# Fitting a nanobody to a pentapeptide repeat protein

The starting design is a 120-residue nanobody directed at a pentapeptide repeat-containing protein from Paenibacillaceae.

Target: MRIHTELTLAEFKELLRSGENHFSNIEVIESGELHDYNLDEVVFEECILTLDFSSSTFRKAKVIDSNIKTCIFANANLSNAEFINNSIEHCIFSHADITGITFVQNSRYSSECTLQDLMELVKE

Starting nanobody: QVQLQESGGGLVQAGGSLRLSCAASGSISSFAILGWYRQAPGKQRELLASIARGGRTEYADSVKDRFTISRDNAKNTVYLQINSLKPEDTAVYYCNSEKLGRRDNSINYWGQGTQVTVSS

This is the structural model for those sequences.
């Protein structure tokens, strides 16, 4: 049985600083900035996030079954990351590095957002 | 349970302006997304503008540069300034707030709507 965990932004940042990189069934209940963070190989599974990850790295990260509406990945390194079965309305991907990304079954405005759609979003 | 109440609609001549307000019964800072929609007779409801909890705004292309969404967290109110109105802007305007759930399972709260009628 999974336990839903609500975190403040400060609590979430502290877990990252302590080395935690697997987050399952958490909600960060605030918006806020995590600019220039190293989130390489992080796992978000069944999470709710509304965070600004501009210029952060997510190399080989996994974002799965999550609601990440309004998250910002502007100028982020998403190379070889996996974004699978997420809700991504209002996300920003401008100028992100999506080399080798797995991007499947993501929903944007009640439709699938394909990798081809993502390739256009990174140009914005 | 959050209640939303729109106001500020009415009859206006083409080229005119209105400021719509949406008062919430609770704190609007707890919602991830606040938005304004409209629905004309016989048409689908369409998103016009949204403002994220972090402050970023987005606009539909059809209203870009004429409409401005804003909010006042202290008054728990969301605004839509609608300028340079055209007859095709005639519709019922709705306020929406969204609390995110997991995997697209979000809760949306809707106001009752306010009529905007633009005469030529």
């Amino acid at each position: 049985m999974r336990i839903h965990t609500e975190l403040t932004l400060a609590e979430f940042k502290e877990l990252l600083r302590s080395g935690e990189n697997h987050f399952s069934n958490i909600e960060v209940i605030e918006s806020g900035e995590l600019h220039d963070y190293n989130l390489d190989e992080v796992v978000f599974e069944e999470c709710i996030l509304t965070l600004d990850f501009s210029s952060s790295t997510f190399r080989k990260a996994k974002v799965i079954d999550s609601n990440i509406k309004t998250c910002i990945f502007a100028n982020a390194n998403l190379s070889n990351a996996e974004f699978i079965n997420n809700s991504i309305e209002h996300c920003i991907f401008s100028h992100a590095d999506i080399t080798g990304i797995t991007f499947v079954q993501n929903s944007r405005y009640s439709s699938e957002c394909t990798l081809q759609d993502l390739m256009e979003l990174v140009k914005e | 349970q959050v209640q939303l109440q729109e106001s500020g609609g009415g009859l206006v001549q083409a080229g005119g302006s209105l400021r719509l307000s949406c008062a919430a019964s609770g704190s609007i800072s707890s919602f991830a997304i606040l938005g304004w929609y409209r629905q004309a007779p016989g048409k689908q409801r369409e998103l016009l503008a949204s403002i994220a909890r972090g402050g970023r705004t987005e606009y539909a292309d059809s209203v870009k540069d004429r409409f401005t969404i804003s909010r006042d967290n202290a008054k728990n109110t969301v605004y839509l300034q609608i300028n340079s109105l055209k007859p095709e802007d005639t519709a019922v305007y709705y306020c929406n707030s969204e609390k995110l759930g997991r995997r697209d399972n979000s809760i949306n709260y809707w106001g009752q709507g306010t009529q905007v009628t633009v005469s030529s």

Numbering runs sequentially along each chain, without an antibody scheme. All structures and binding changes here are computed, and none is confirmed by measurement.

The nanobody sits mainly on the target's loops. Its CDR1 and CDR2 meet the region around target Ser31, Thr70 and His90, while CDR3 lies across Ile48, Asn67 and Lys69. Each trial mutates the baseline, the highest-ranked design up to that point.

## 1. F31V

Does F31V matter, when the binder's Phe31 in CDR1 makes no lasting target contact? It is predicted to be very damaging, and the complex can no longer be modelled reliably. Contacts do not explain this, though the ring may support the loop's shape.

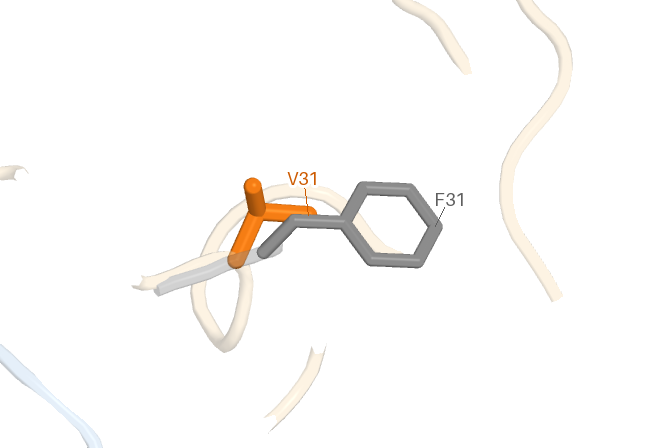
F31V has no target residue near enough to draw; close-ups show old side chains in gray, new ones in orange and target residues in blue. Each close-up shows one of several predicted models, with close polar atoms joined by dashes; only those that persist from model to model count as bonds in the text.

## 2. R53I

The binder's Arg53 in CDR2 lies against target Glu30 and Ser31 and hydrogen-bonds to Ser31 and Thr50. What does R53I do? It is expected to hurt. Isoleucine touches Ser31 and Thr50 but cannot hydrogen-bond through its side chain, so this polar patch probably prefers arginine.

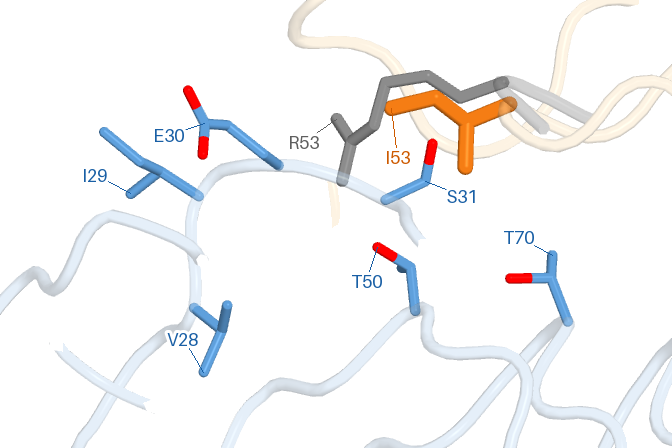
R53I with target Glu30, Ser31 and Thr50.

## 3. R53H and S106R

What if R53H alters that same arginine while S106R replaces a CDR3 serine hydrogen-bonded to target Asn67? The pair ranks far lower, with no dependable placement on the target. Histidine may be too short, or the new arginine may repel target Lys69.

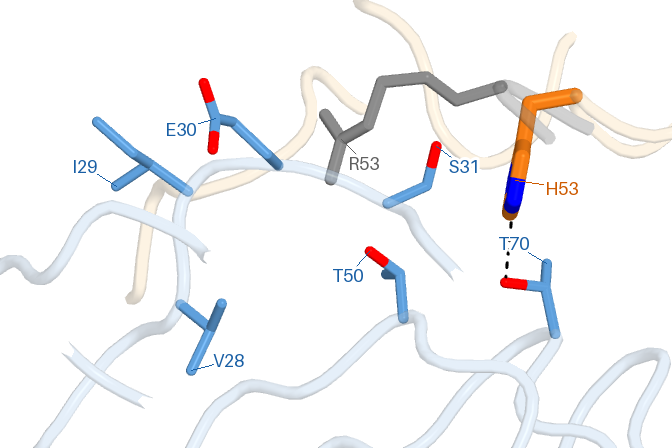
R53H with target Glu30, Ser31 and Thr50.

## 4. I33V and L100M

The binder's Ile33 rests on target Lys69, Thr70 and His90, and its Leu100 on Ile48, Asn67 and Lys69. How do I33V and L100M fare together? The variant is a much poorer predicted binder, and its position is uncertain. Both mutations keep hydrophobic character, suggesting that shape matters at one or both sites.

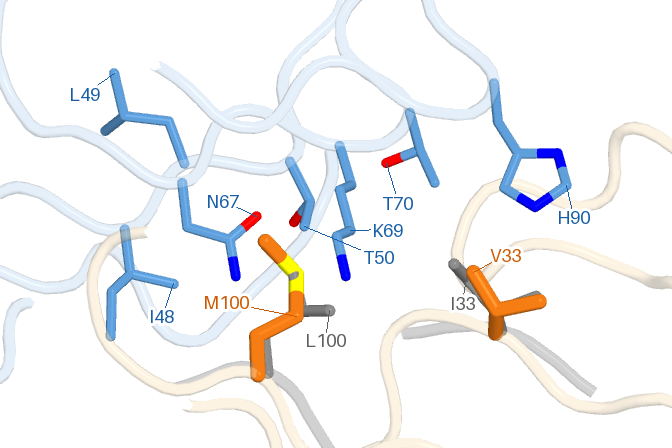
I33V and L100M with target Ile48, Lys69, Thr70 and His90.

## 5. G54Y

The binder's Gly54 in CDR2 only grazes target Ser31. What comes of G54Y? It is predicted to bind more weakly. Tyrosine merely brushes target Thr70, and although binder Ser50 and Ala52 gain contacts with His90, Arg53 leaves Glu30. A side chain here may disturb the loop.

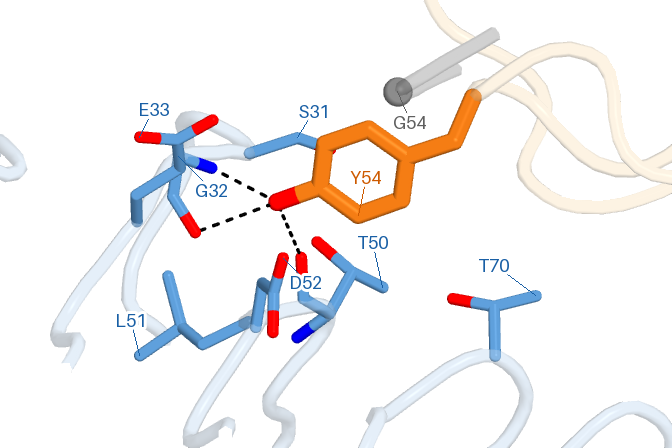
G54Y with target Ser31, Thr50 and Thr70.

## 6. E58Y

How does E58Y affect a CDR2 glutamate that hydrogen-bonds to target His90 and Tyr109? It is predicted to be tolerated, ranking about level with the baseline, which stays. Tyrosine leans on Tyr109, and binder Ser50, Ala52 and Arg56 add contacts with His90. These gains may offset the glutamate's lost bonds and several lost Arg53 contacts.

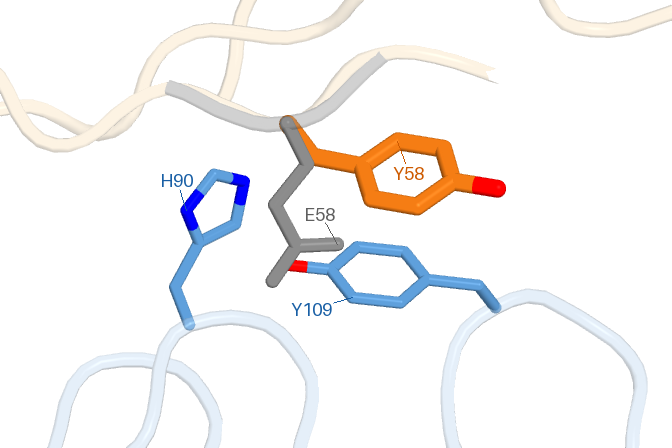
E58Y with target His90 and Tyr109, the old binder overlaid on the new pose.

## 7. S30E and S106D

The binder's Ser30 in CDR1 has no persistent target partner, while Ser106 hydrogen-bonds to target Asn67. What follows from S30E with S106D? The pair is expected to help and becomes the baseline. Asp106 keeps the hydrogen bond and adds a salt bridge to target Lys69, while Glu30 finds no regular partner. The bridge is a plausible cause, but neither mutation is tested alone.

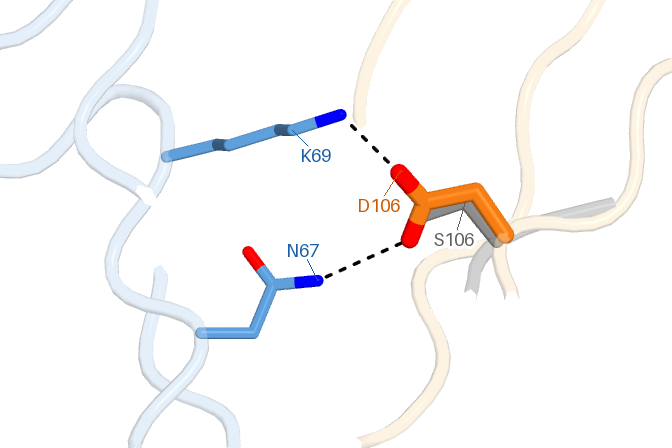
S106D with target Asn67 and Lys69.

## 8. L100F

What happens when L100F puts a ring where the binder's leucine meets target Ile48, Asn67 and Lys69? Predicted binding is far weaker, and no trustworthy arrangement emerges. The space may suit leucine's branched shape better than a broad, flat ring.

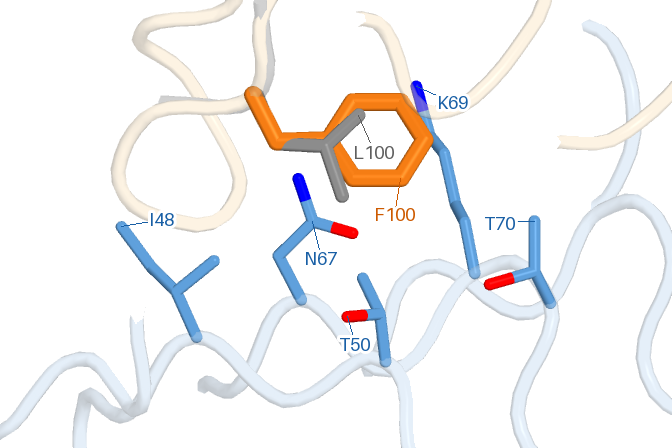
L100F with target Ile48, Asn67 and Lys69.

## 9. G54F and R56I

The binder's Gly54 skims target Ser31, while Arg56 hydrogen-bonds to the His90 backbone and touches His90 and Ile92. Where do G54F and R56I leave the design? It ranks far lower. Phenylalanine spreads over a patch including target Ser31, Asp52 and Ile72, and isoleucine meets Ile72 and Ile92. However, Arg56's hydrogen bond disappears, as do those from binder Arg53 to Ser31 and Glu58 to His90. The added packing may not repay these losses.

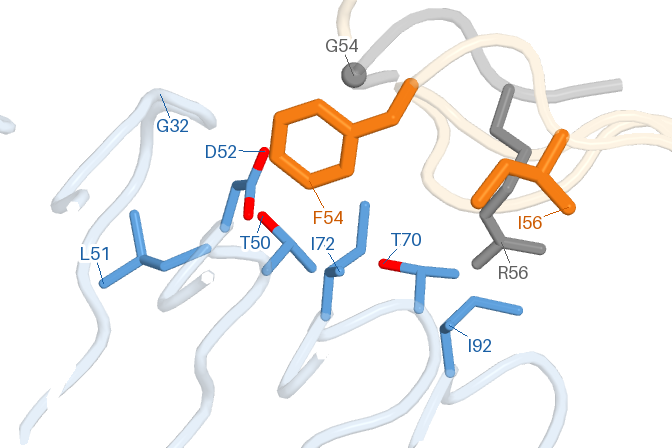
G54F and R56I with target Thr50, Asp52, Ile72 and Ile92.

## 10. R53Y and R102H

In the baseline, Arg53 hydrogen-bonds to target Ser31 and Thr50, and CDR3's Arg102 bonds to His4, Asn25 and the Glu46 backbone while touching Ile48. What do R53Y and R102H do together? They are predicted to be very damaging, leaving the binding geometry unresolved. Rings probably cannot reproduce arginine's flexible reach, though either mutation could be responsible.

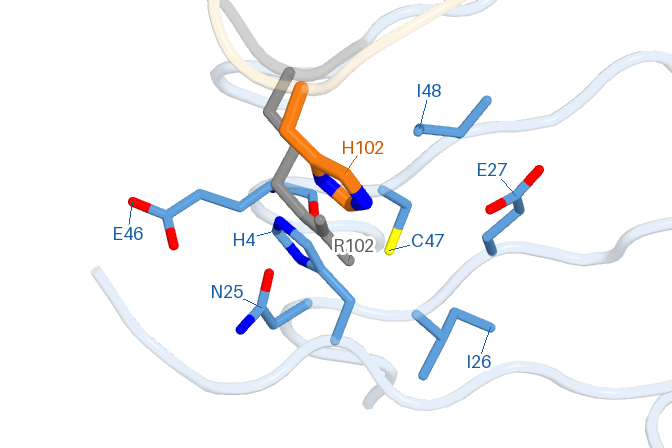
R102H with target His4, Asn25, Glu46 and Ile48.

## 11. R103Y

The baseline's Arg103 in CDR3 forms a salt bridge with target Glu46. How does R103Y compare? It is a much poorer predicted binder. Tyrosine hydrogen-bonds to target Arg2 and Glu46, while at His90 a bond from binder Ser50 replaces that from Glu58. Lost charge or ring bulk may contribute, but the contacts do not explain so large a drop.

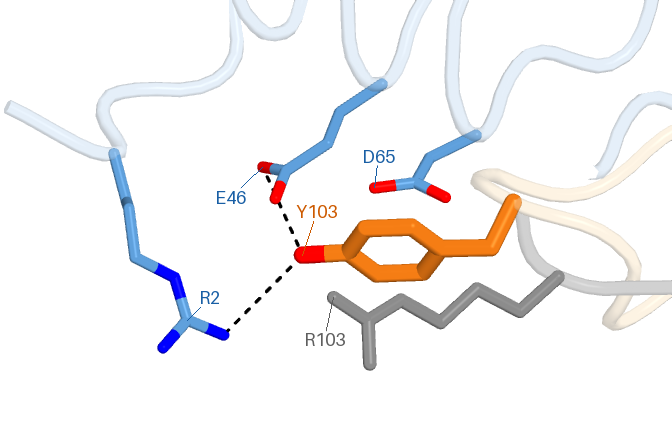
R103Y with target Arg2 and Glu46.

## 12. A52F

The binder's Ala52 in CDR2 sits against target Thr70. What is the effect of A52F? It is predicted to bind more tightly and becomes the baseline. The ring covers both Thr70 and His90, and binder Arg56 regains a hydrogen bond to the Thr70 backbone. Filling this space apparently outweighs losing Ile33's contact with His90 and Arg53's bond to Ser31.

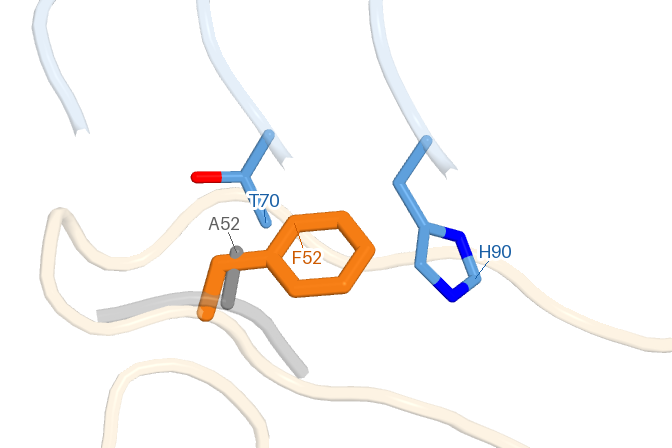
A52F with target Thr70 and His90.

## 13. R56V and D106Y

The binder's Arg56 now bonds to the backbone of target Thr70 and His90, while Asp106 engages Asn67 and Lys69. What about R56V with D106Y? The pair is expected to hurt greatly, and the model finds no convincing fit. Valine cannot supply arginine's bonds, nor tyrosine the salt bridge, so either loss could matter.

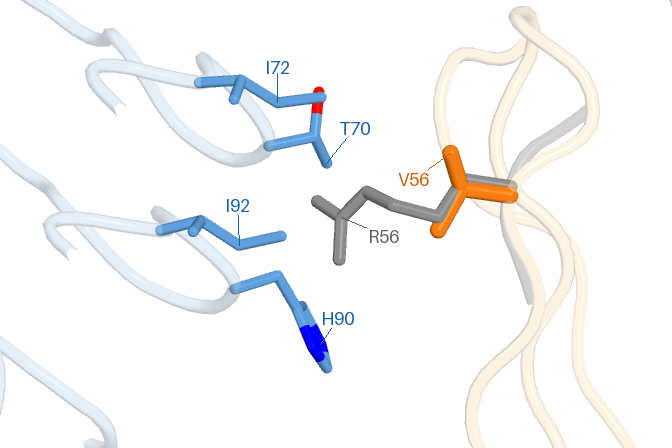
R56V with target Thr70, His90 and Ile92, the variant overlaid on the earlier design's pose.

## 14. L100T

How does L100T, a smaller and more polar choice, fare where the binder's leucine touches target Ile48, Asn67 and Lys69? It ranks far lower. Threonine retains only Ile48, and new contacts from binder Gly54 and Arg103 do not compensate. Together with L100F, this suggests a site closely matched to leucine.

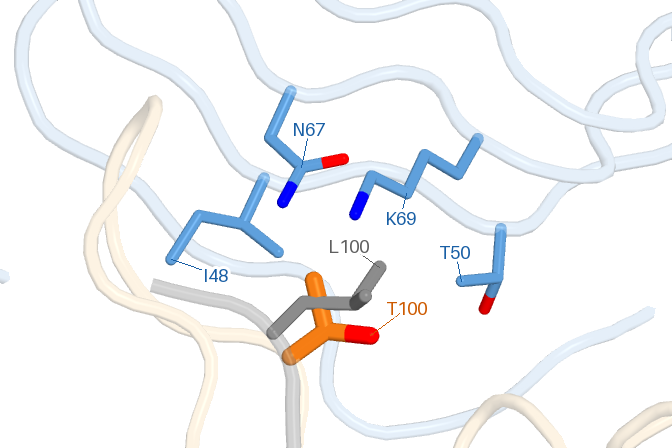
L100T with target Ile48, Asn67 and Lys69.

## 15. R103K and D104T

In CDR3, Arg103 pairs with target Glu46 and Asp104 hydrogen-bonds to Ser87. What changes with R103K and D104T? Predicted binding is about the same, and the baseline stays. Neither new residue holds a lasting contact, so these interactions appear dispensable, at least together. The lost salt bridge alone is therefore unlikely to explain R103Y.

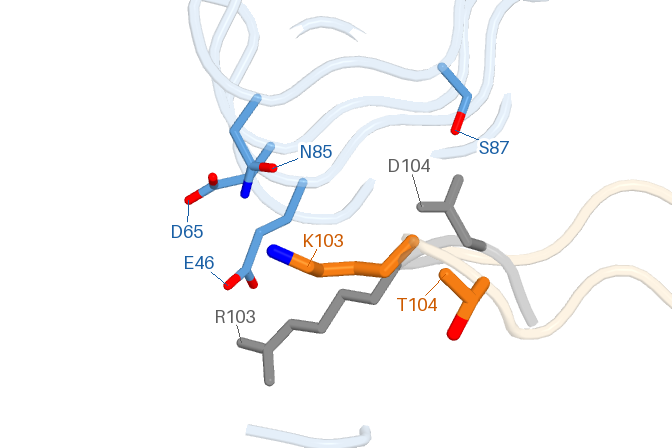
R103K and D104T with target Glu46 and Ser87.

## 16. G54Y and D106E

The binder's Gly54 lightly touches target Ser31, and Asp106 bonds to Asn67 and Lys69. How does G54Y combine with D106E? The variant is predicted to bind far more weakly. Yet glutamate keeps both interactions, and tyrosine contacts target Ser31 and Ile72 and bonds to the Thr70 backbone. These contacts leave the drop unexplained, although G54Y also ranks lower alone.

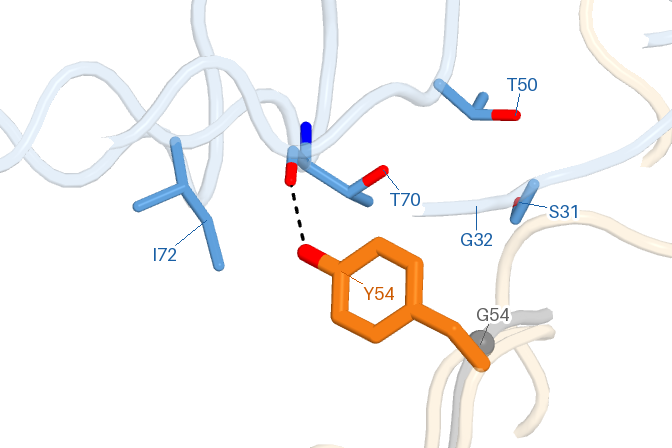
G54Y with target Ser31, Thr70 and Ile72.

## 17. G54T and D106H

What if the same two residues, with the same contacts, undergo G54T and D106H? The pair is predicted to be very damaging. Threonine scarcely reaches target Ser31, histidine only brushes Lys69, and binder Arg56 loses its bond to Thr70. Losing aspartate's interactions, disturbing CDR2, or both could account for it.

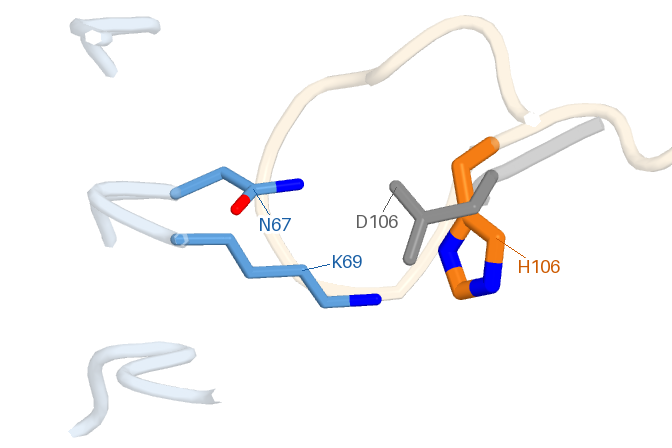
D106H with target Asn67 and Lys69.

## What the target wants

The best design, from trial 12, carries S30E, A52F and S106D. It ranks far higher than the start, with a confidently modelled interface.

Final nanobody: QVQLQESGGGLVQAGGSLRLSCAASGSISEFAILGWYRQAPGKQRELLASIFRGGRTEYADSVKDRFTISRDNAKNTVYLQINSLKPEDTAVYYCNSEKLGRRDNDINYWGQGTQVTVSS

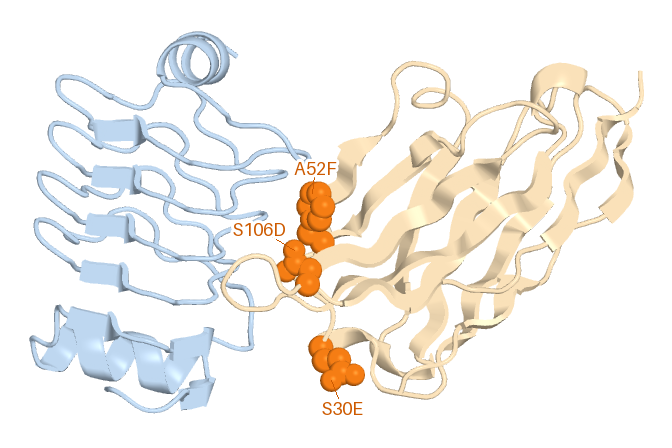
The final complex, with the target pale blue, the binder pale orange and side chains that differ from the start as orange spheres.

In CDR2, the predictions favor phenylalanine at 52 over target Thr70 and His90, arginine at 53 beside Glu30, Ser31 and Thr50, and glycine at 54. In CDR3, they favor leucine at 100 against target Ile48, Asn67 and Lys69, with binder Glu98 and Asp106 both pairing with that lysine.

The evidence for Asp106, like that for keeping binder Ile33, Arg56 and Arg102, comes only from paired mutations. Binder position 58 tolerates tyrosine, and 103 and 104 tolerate lysine and threonine together.

The predictions argue against shrinking binder Phe31 to valine, adding a side chain at 54, reshaping Leu100, placing tyrosine at 103, or trading CDR2's hydrogen-bonding arginines for hydrophobic residues.